# Mutating a helical minibinder against a rubrerythrin-domain protein

The target is a rubrerythrin diiron-binding domain-containing protein from *Candidatus* Methanosuratincola.

Target sequence: MGILESAYSFLAFYEKKTAEVYEKILPSVKDGTARILISILAIDSRKHSEVFRQLSGKEVPETAPQADVGAVAAEAVKILNEAEGMIGKKPPLEILEGLVRYEKLMNEEYLVEIYSKALDLKQKNGIIKKVLNSIAEDEERHRDFLELALDLEKGNAKQ

Starting binder sequence: SDERVDRLFERFDAKAARILEQIDETESPREKARLKRELRELIESFRDDLDELKALIEAEENQ

This is the structural model for those sequences.
């Protein structure tokens, strides 16, 4: 109870919001393969949101949780909020570039910090450790897919 | 129990991949809409699958 549950609740919210941002940008993405890659990212983010909801023991908050999440997660949230604000106003390439930075900060750095805290607290539940590892493996794939989607969309913008 | 976590996520991932592939292959807007509904249903059913995860966590705590 306590700090890990608050972090899980935070992640449940932001994974859901990430999925919603990907879903909202999809209609403006022109490359067919890029649309598939972004759809995979959206569904994976919804999967992760449901897992973090279960780990948190609470329903996903309807508004952004205020938690002491540190500078990395705070920067990631700022980037996601900026990207969301660009939807319908900026080219999808600019939005996707922001989302690459968001994914790196939130999922590669903040999630690693959560895993480290679980180990430091002598968490002996191997199921939870396995779940966190599975999500971390997904996040490595997510960056690769998003970068590929960005490159494909740039190729379509040529001519 | 490790295998059960793997199967839980693999079932979801496999179903999602099949539905996304079908969406990519069809040209019919009506069929795309039906397949997108299947994705929503997959997410909703996954909440029930996570009851299995909760049981696995609890069983591990009781060892």
């Amino acid at each position: 109870m306590g700090i890990l549950e608050s972090a899980y609740s935070f992640l449940a919210f932001y994974e859901k919001k990430t999925a919603e941002v990907y879903e909202k940008i999809l209609p403006s993405v022109k490359d067919g393969t890029a649309r598939i890659l972004i759809s995979i990212l959206a569904i994976d983010s919804r999967k992760h949101s449901e897992v973090f909801r279960q780990l948190s023991g609470k329903e996903v908050p309807e508004t952004a949780p205020q938690a002491d999440v540190g500078a990395v997660a705070a920067e990631a949230v700022k980037i996601l909020n900026e990207a969301e604000g660009m939807i319908g106003k900026k080219p999808p390439l600019e939005i996707l570039e922001g989302l690459v930075r968001y994914e790196k900060l939130m999922n590669e750095e903040y999630l690693v910090e959560i895993y480290s805290k679980a180990l430091d607290l002598k968490q002996k539940n191997g199921i939870i450790k396995k779940v966190l590892n599975s999500i971390a493996e997904d996040e490595e794939r997510h960056r690769d897919f998003l970068e590929l989607a960005l490159d494909l969309e740039k190729g379509n913008a040529k001519q | 129990s490790d295998e059960r976590v793997d199967r839980l996520f693999e079932r979801f991932d496999a179903k999602a991949a099949r539905i996304l592939e079908q969406i990519d292959e069809t040209e019919s807007p009506r069929e795309k809409a039906r397949l997108k509904r299947e994705l929503r249903e997959l997410i909703e059913s996954f909440r029930d699958d996570l009851d299995e995860l909760k049981a696995l966590i609890e069983a591990e705590e009781n060892q």

All structures here are computational predictions, and each effect on binding is calculated from the modelled interface rather than measured.

## 1. I43M and D51S

The first design carries I43M and D51S, both in the binder's second helix, and is predicted to bind more strongly than the starting sequence. Isoleucine only grazes target I43, R46 and E50, whereas the longer, flexible methionine lies against target I43, R46 and K47. Binder D51 hardly reaches target Q54, but S51 hydrogen-bonds to it through its backbone.

Elsewhere, binder F9 gains contact with target K47 and I135, while binder L53 and L56 leave target V131 and I127. Neither mutation can be credited alone. Both enter the parent sequence, the best design so far, on which the next is built.

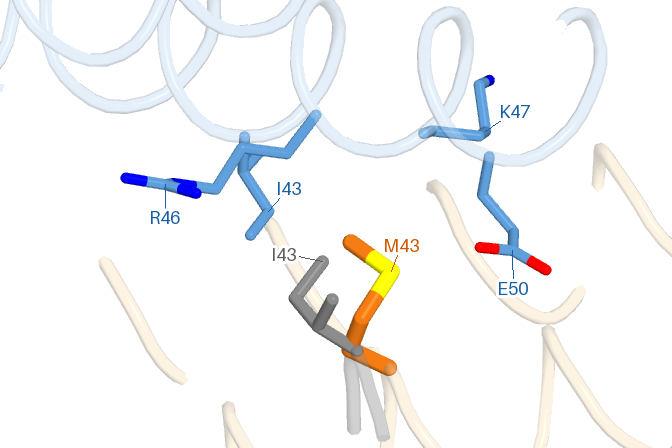
Binder mutation I43M, with the old side chain in gray, the new one in orange, and target I43, R46, K47 and E50 in blue. Dashes in these pictures mark polar contacts in a single prediction; the text follows the consensus of the predictions, so the two can differ.

## 2. S1I

With S1I, at the binder's N-terminus, predicted binding deteriorates sharply. Serine scarcely meets target K130, while isoleucine settles against target I127, as does binder L53. These added hydrophobic contacts do not explain the loss, and S1 stays.

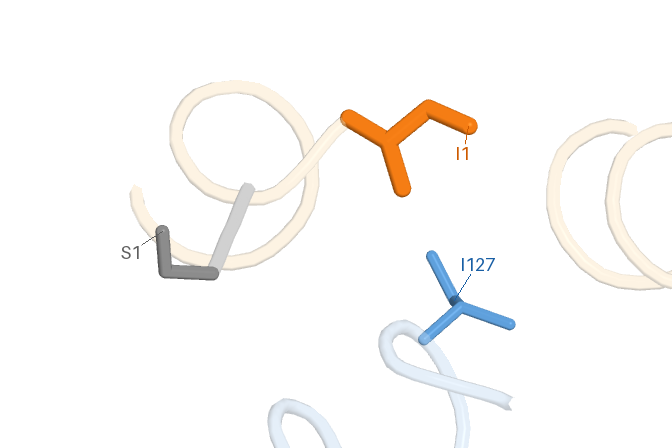
S1I beside target I127, with the old binder laid onto the new pose.

## 3. D2N and S51T

The model estimates that D2N in the first helix, together with S51T in the second, greatly diminishes binding. N2 rests on target K130, which aspartate only brushes in the parent sequence, and T51 hydrogen-bonds to target Q54. However, binder F9, M43 and F46 lose their respective contacts with target V51, K47 and E50.

Removing a negative charge near a lysine may be costly, or the branched threonine may disturb the seating of its helix. The design cannot separate these possibilities, and neither mutation is kept.

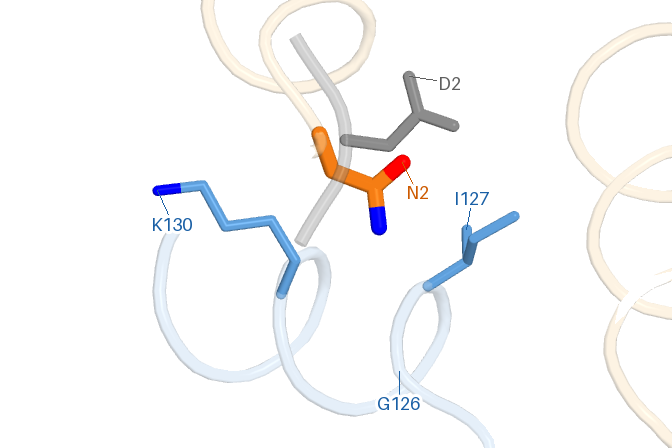
D2N with target G126, I127 and K130.

## 4. S1Y

The S1Y form of the binder is predicted to grip the target less tightly. Serine's marginal contact with target K130 disappears, and the ring finds no lasting partner. Since isoleucine and tyrosine both fare worse, a small polar residue may suit this position, perhaps because serine can cap the start of a helix. The parent sequence is unchanged.

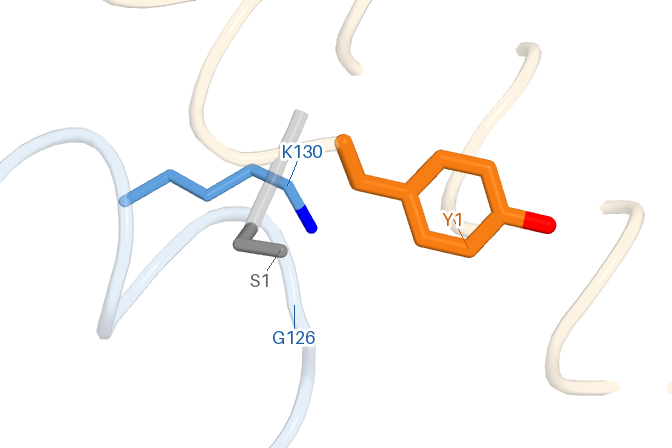
S1Y with target G126 and K130.

## 5. D2S and A16L

The computed effect of D2S and A16L, both in the first helix, is a large reduction in binding. In the parent sequence, D2 lies at the fringe of target K130 and the methyl group of A16 sits against target I43. The new design cannot be placed reliably, so its contacts are unknown. Leucine may be too large for the space alanine occupies, though D2S could also contribute. Both are dropped.

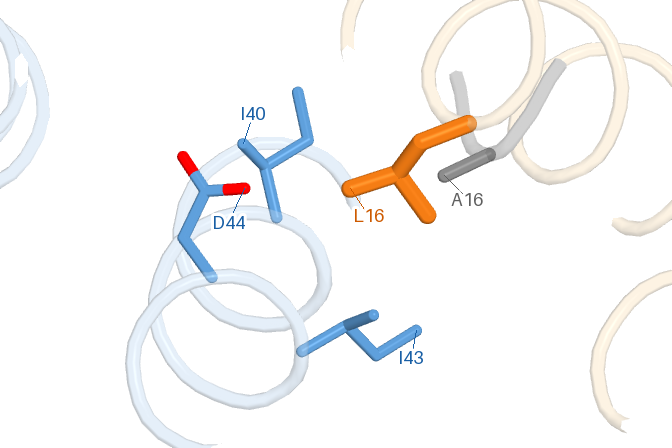
A16L with target I40, I43 and D44.

## 6. L50F

Predicted affinity after L50F, in the second helix, stands above that of the parent sequence. Leucine contacts target V51 and Q54; phenylalanine keeps both and also reaches target V131. The larger ring probably fills a hydrophobic space between the target helices bearing these valines, outweighing the lost contact between binder F46 and target E50. L50F is carried forward.

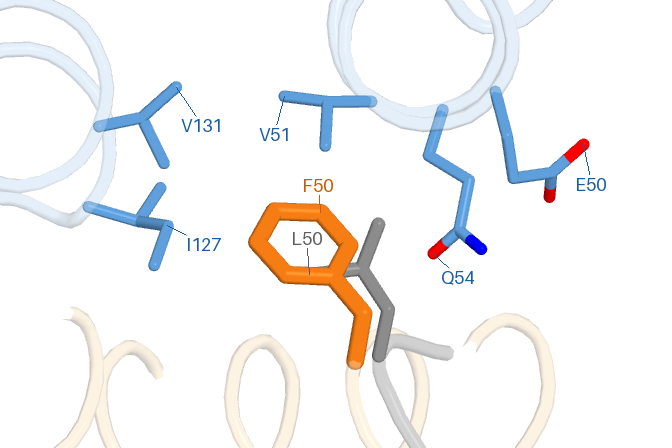
L50F with target E50, V51, Q54, I127 and V131.

## 7. D13T and L39A

A design with D13T in the first helix and L39A in the second is predicted to bind far less strongly than the parent sequence. Binder D13 forms salt bridges with target K47 and R141, despite the nearby negative charges of target D44 and D138, and binder L39 leans on target I43.

After mutation the binder adopts another pose, with T13 skimming target I3 and V72 and A39 against target L105. Losing charge pairing and hydrophobic bulk together plausibly undermines the original arrangement, but their shares are unknown. Neither mutation is retained.

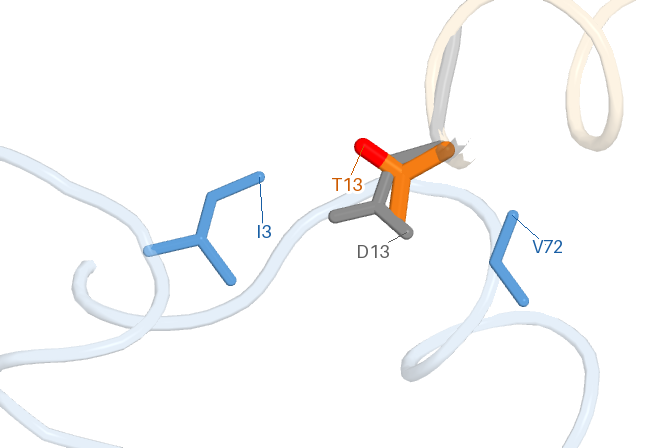
D13T with target I3 and V72, the old binder laid onto the new pose.

## 8. F50Y

With F50Y, modelled binding deteriorates relative to the parent sequence. The added hydroxyl is accompanied by a different pose: the ring leaves target V51, Q54 and V131, lies against target K117 and L121, and hydrogen-bonds to target D120 and N133. A likely reading is that the original site, which accepts leucine and phenylalanine, has difficulty burying a polar group. F50 stays.

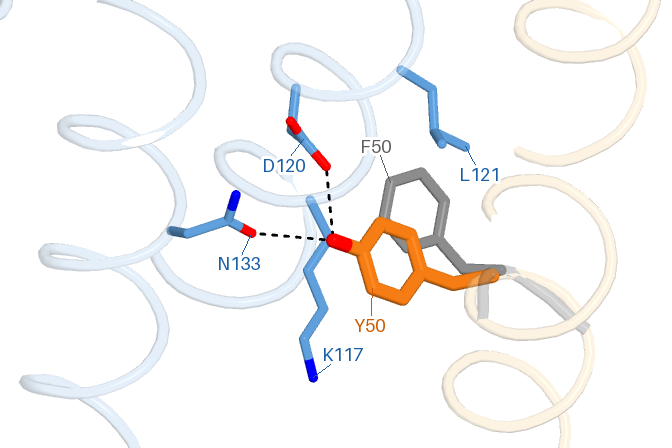
F50Y with target K117, D120, L121 and N133, the old binder laid onto the new pose.

## 9. D24E

The model estimates that D24E, late in the first helix, boosts binding. Aspartate already forms a salt bridge with target R35 and contacts target I36. Glutamate preserves both interactions and adds packing against target G32 and R35, suggesting that the extra methylene gives a closer fit without sacrificing the charge pair.

Elsewhere, the backbone hydrogen bond from binder S51 to target Q54 reappears, and binder A16 loses contact with target I43. D24E joins the parent sequence.

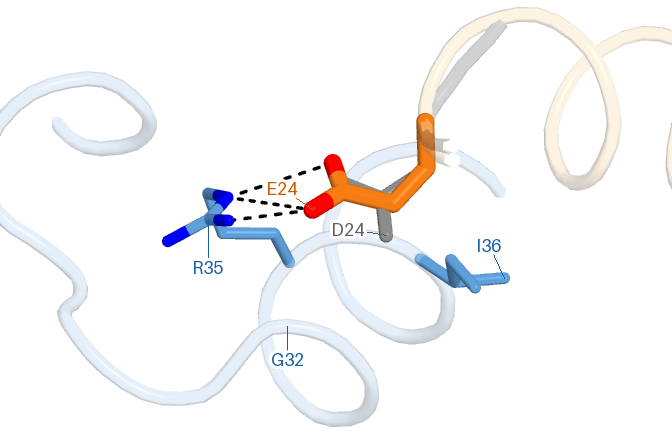
D24E with target G32, R35 and I36.

## 10. V5A

The V5A form, altered early in the first helix, is expected to grip the target about as tightly as the parent sequence. Valine sits against target K130 and V131, which alanine hardly reaches. Meanwhile binder K54 gains a hydrogen bond to the backbone of target Q54, and binder E60 meets target I127. These gains may offset the loss, or valine may contribute little. V5 is retained.

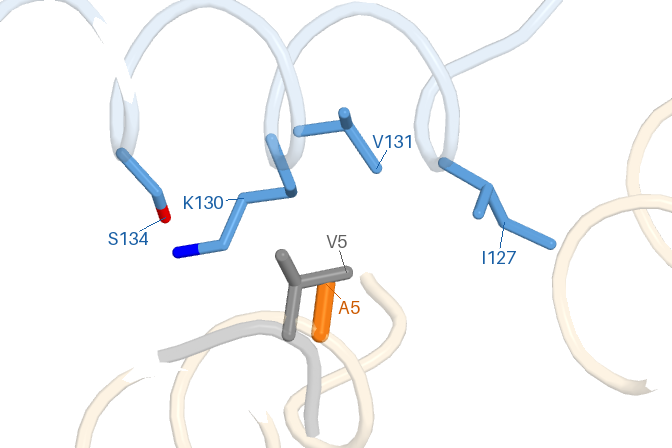
V5A with target I127, K130, V131 and S134.

## 11. F50K and S51Y

Judged against the parent sequence, the predicted effect of the adjacent mutations F50K and S51Y is a steep reduction in binding. No dependable pose emerges to replace the one in which F50 contacts target V51, Q54 and V131 and the S51 backbone bonds to target Q54. A charged lysine between valines would probably be unfavorable, but the bulky tyrosine may interfere too. Both mutations are discarded.

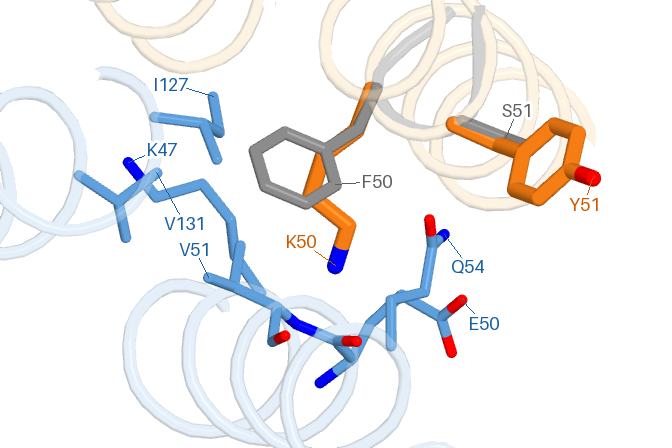
F50K and S51Y laid onto the earlier design's pose, with target K47, E50, V51, Q54, I127 and V131.

## 12. L39K

Computed affinity after L39K, in the second helix, stands roughly level with that of the parent sequence. Lysine contacts target I43 as leucine does, presumably through its hydrocarbon stem, leaving the charged tip in water. Binder A16 regains contact with that same isoleucine as binder M43 loses it. With no clear advantage to the mutation, L39 stays.

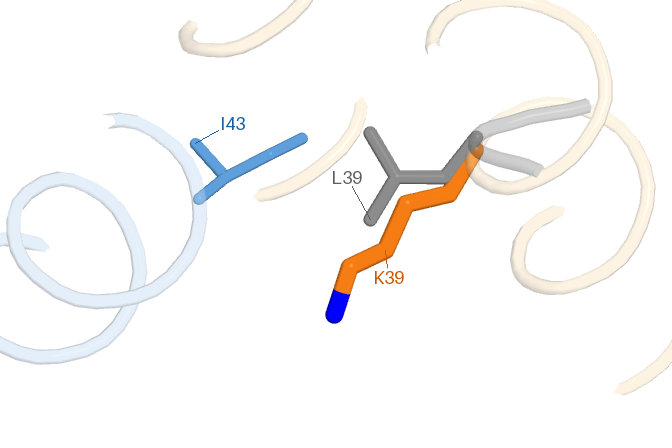
L39K with target I43.

## 13. R37A and F46Y

The design combining R37A and F46Y, both in the second helix, is predicted to bind much less strongly. Position 37 has no persistent target contact before or after, and Y46 lies against target K47 and V51 just as F46 does. The contacts therefore leave the loss unexplained. A poorly accommodated hydroxyl or an effect on the binder's own fold is possible, and neither mutation is kept.

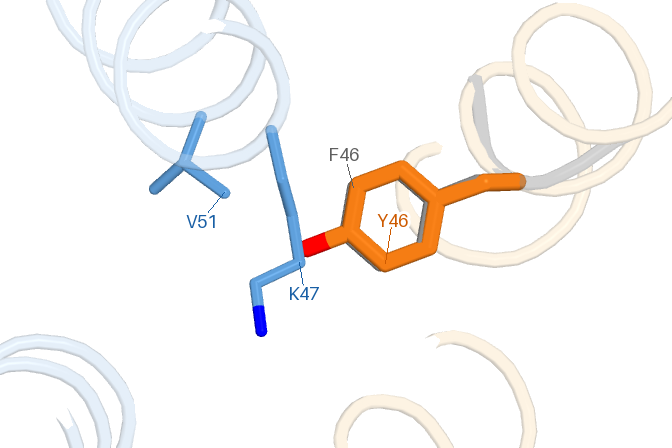
F46Y with target K47 and V51.

## 14. F9D

With F9D, in the first helix, predicted binding weakens. Phenylalanine spans target K47, V51, S134, I135 and D138. Aspartate instead makes a salt bridge with target K47 and a hydrogen bond with target S134, while binder V5 loses its contact with target K130. The new polar interactions apparently cannot repay the loss of a broad, buried aromatic surface, so F9 remains.

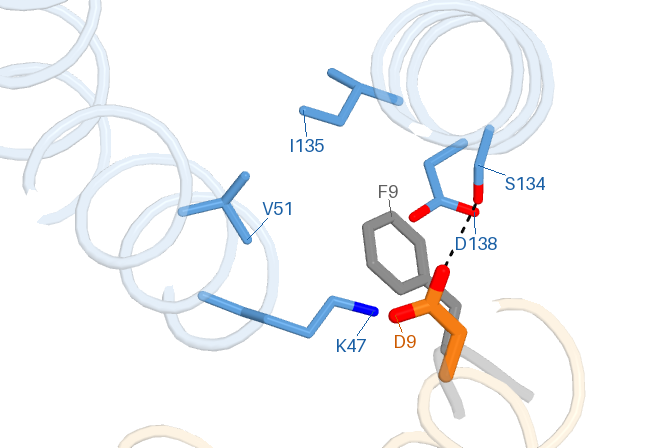
F9D with target K47, V51, S134, I135 and D138.

## 15. E21A

The model estimates that E21A, in the first helix, leaves binding essentially unchanged. Glutamate rests against target I36, and alanine only just reaches it. That contact seems dispensable, perhaps because binder E24 also covers this isoleucine. The parent sequence keeps E21.

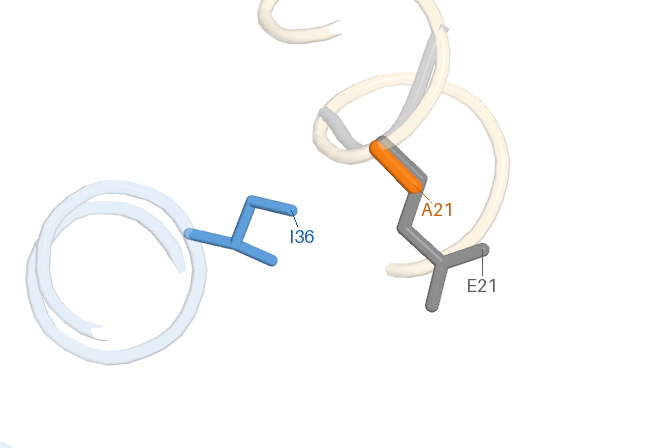
E21A with target I36.

## 16. M43E

The M43E form of the binder is predicted to hold the target about as tightly as the parent sequence. Methionine contacts target I43, R46 and K47, whereas glutamate keeps only target I43, which binder A16 also meets again. No salt bridge appears, although general attraction to the nearby basic residues might compensate for the lost packing. Methionine thus seems inessential here, but it stays.

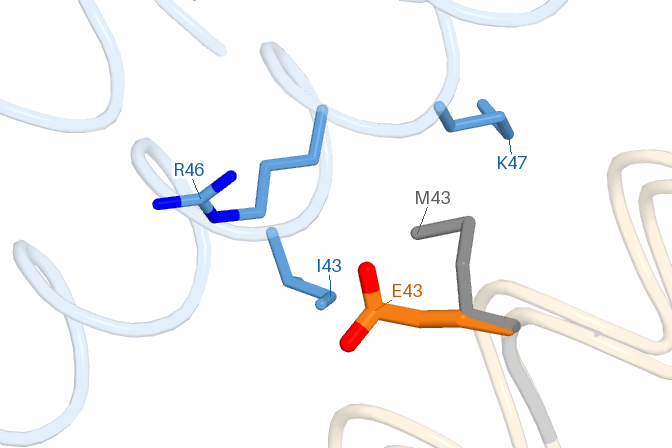
M43E with target I43, R46 and K47.

## 17. R4E and L39F

The computed effect of R4E in the first helix and L39F in the second is a large reduction in binding. R4E removes a positive charge near target K130 but forms no stable contact of its own. F39 lies against target I43, as leucine does, yet binder M43 loses target I43 and K47, and binder E21 loses target I36. Binder I57 and E61 gain hydrogen bonds to target N125.

The larger ring may crowd its neighbors, but the charge reversal could also be responsible. Neither mutation is adopted.

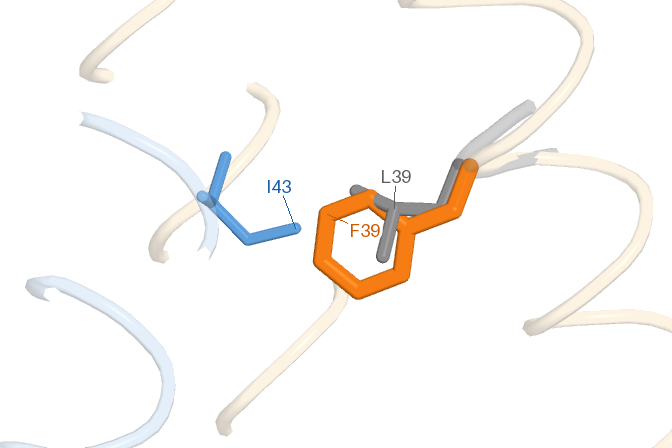
L39F with target I43.

## The resulting binder

The best design overall is design 9, which carries I43M, D51S, L50F and D24E. It is predicted to bind far better than the starting sequence, and its interface is modelled with confidence.

Final binder sequence: SDERVDRLFERFDAKAARILEQIEETESPREKARLKRELRELMESFRDDFSELKALIEAEENQ

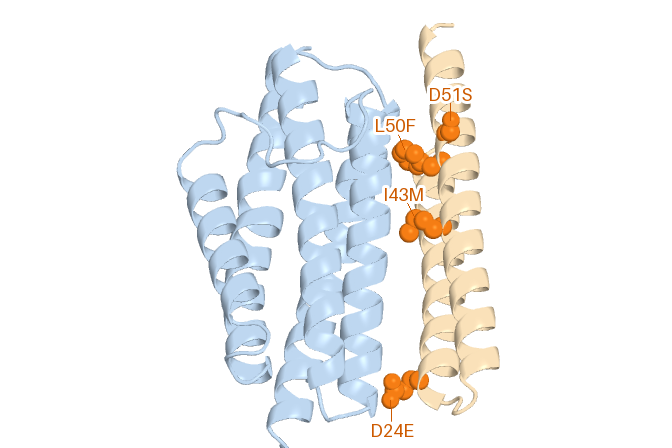
The whole final complex, with the target in pale blue, the binder in pale orange, and side chains that differ from the start as orange spheres.

## What this target asks of a binder

The predictions favor phenylalanine at binder positions 9 and 50, covering the hydrophobic surface around target V51, V131 and I135. Aspartate at 9 and tyrosine at 50 are disfavored, even though each finds polar partners. At binder position 24 they favor glutamate, which pairs with target R35 while packing against target G32 and I36.

Binder F12, L20 and F46 extend the modelled nonpolar face along the target helix running through I40, I43 and V51, and binder D13 pairs with target K47 and R141. Keeping binder D2, D13, F46 and a small residue at 16 looks prudent, although that evidence comes only from paired mutations. Binder positions 5 and 21 tolerate alanine, 39 tolerates lysine, and 43 tolerates glutamate.

The predictions discourage bulky replacements for binder S1, even when they add contacts. Overall, they favor a nonpolar aromatic center, flanked by acidic side chains that reach the target's basic residues.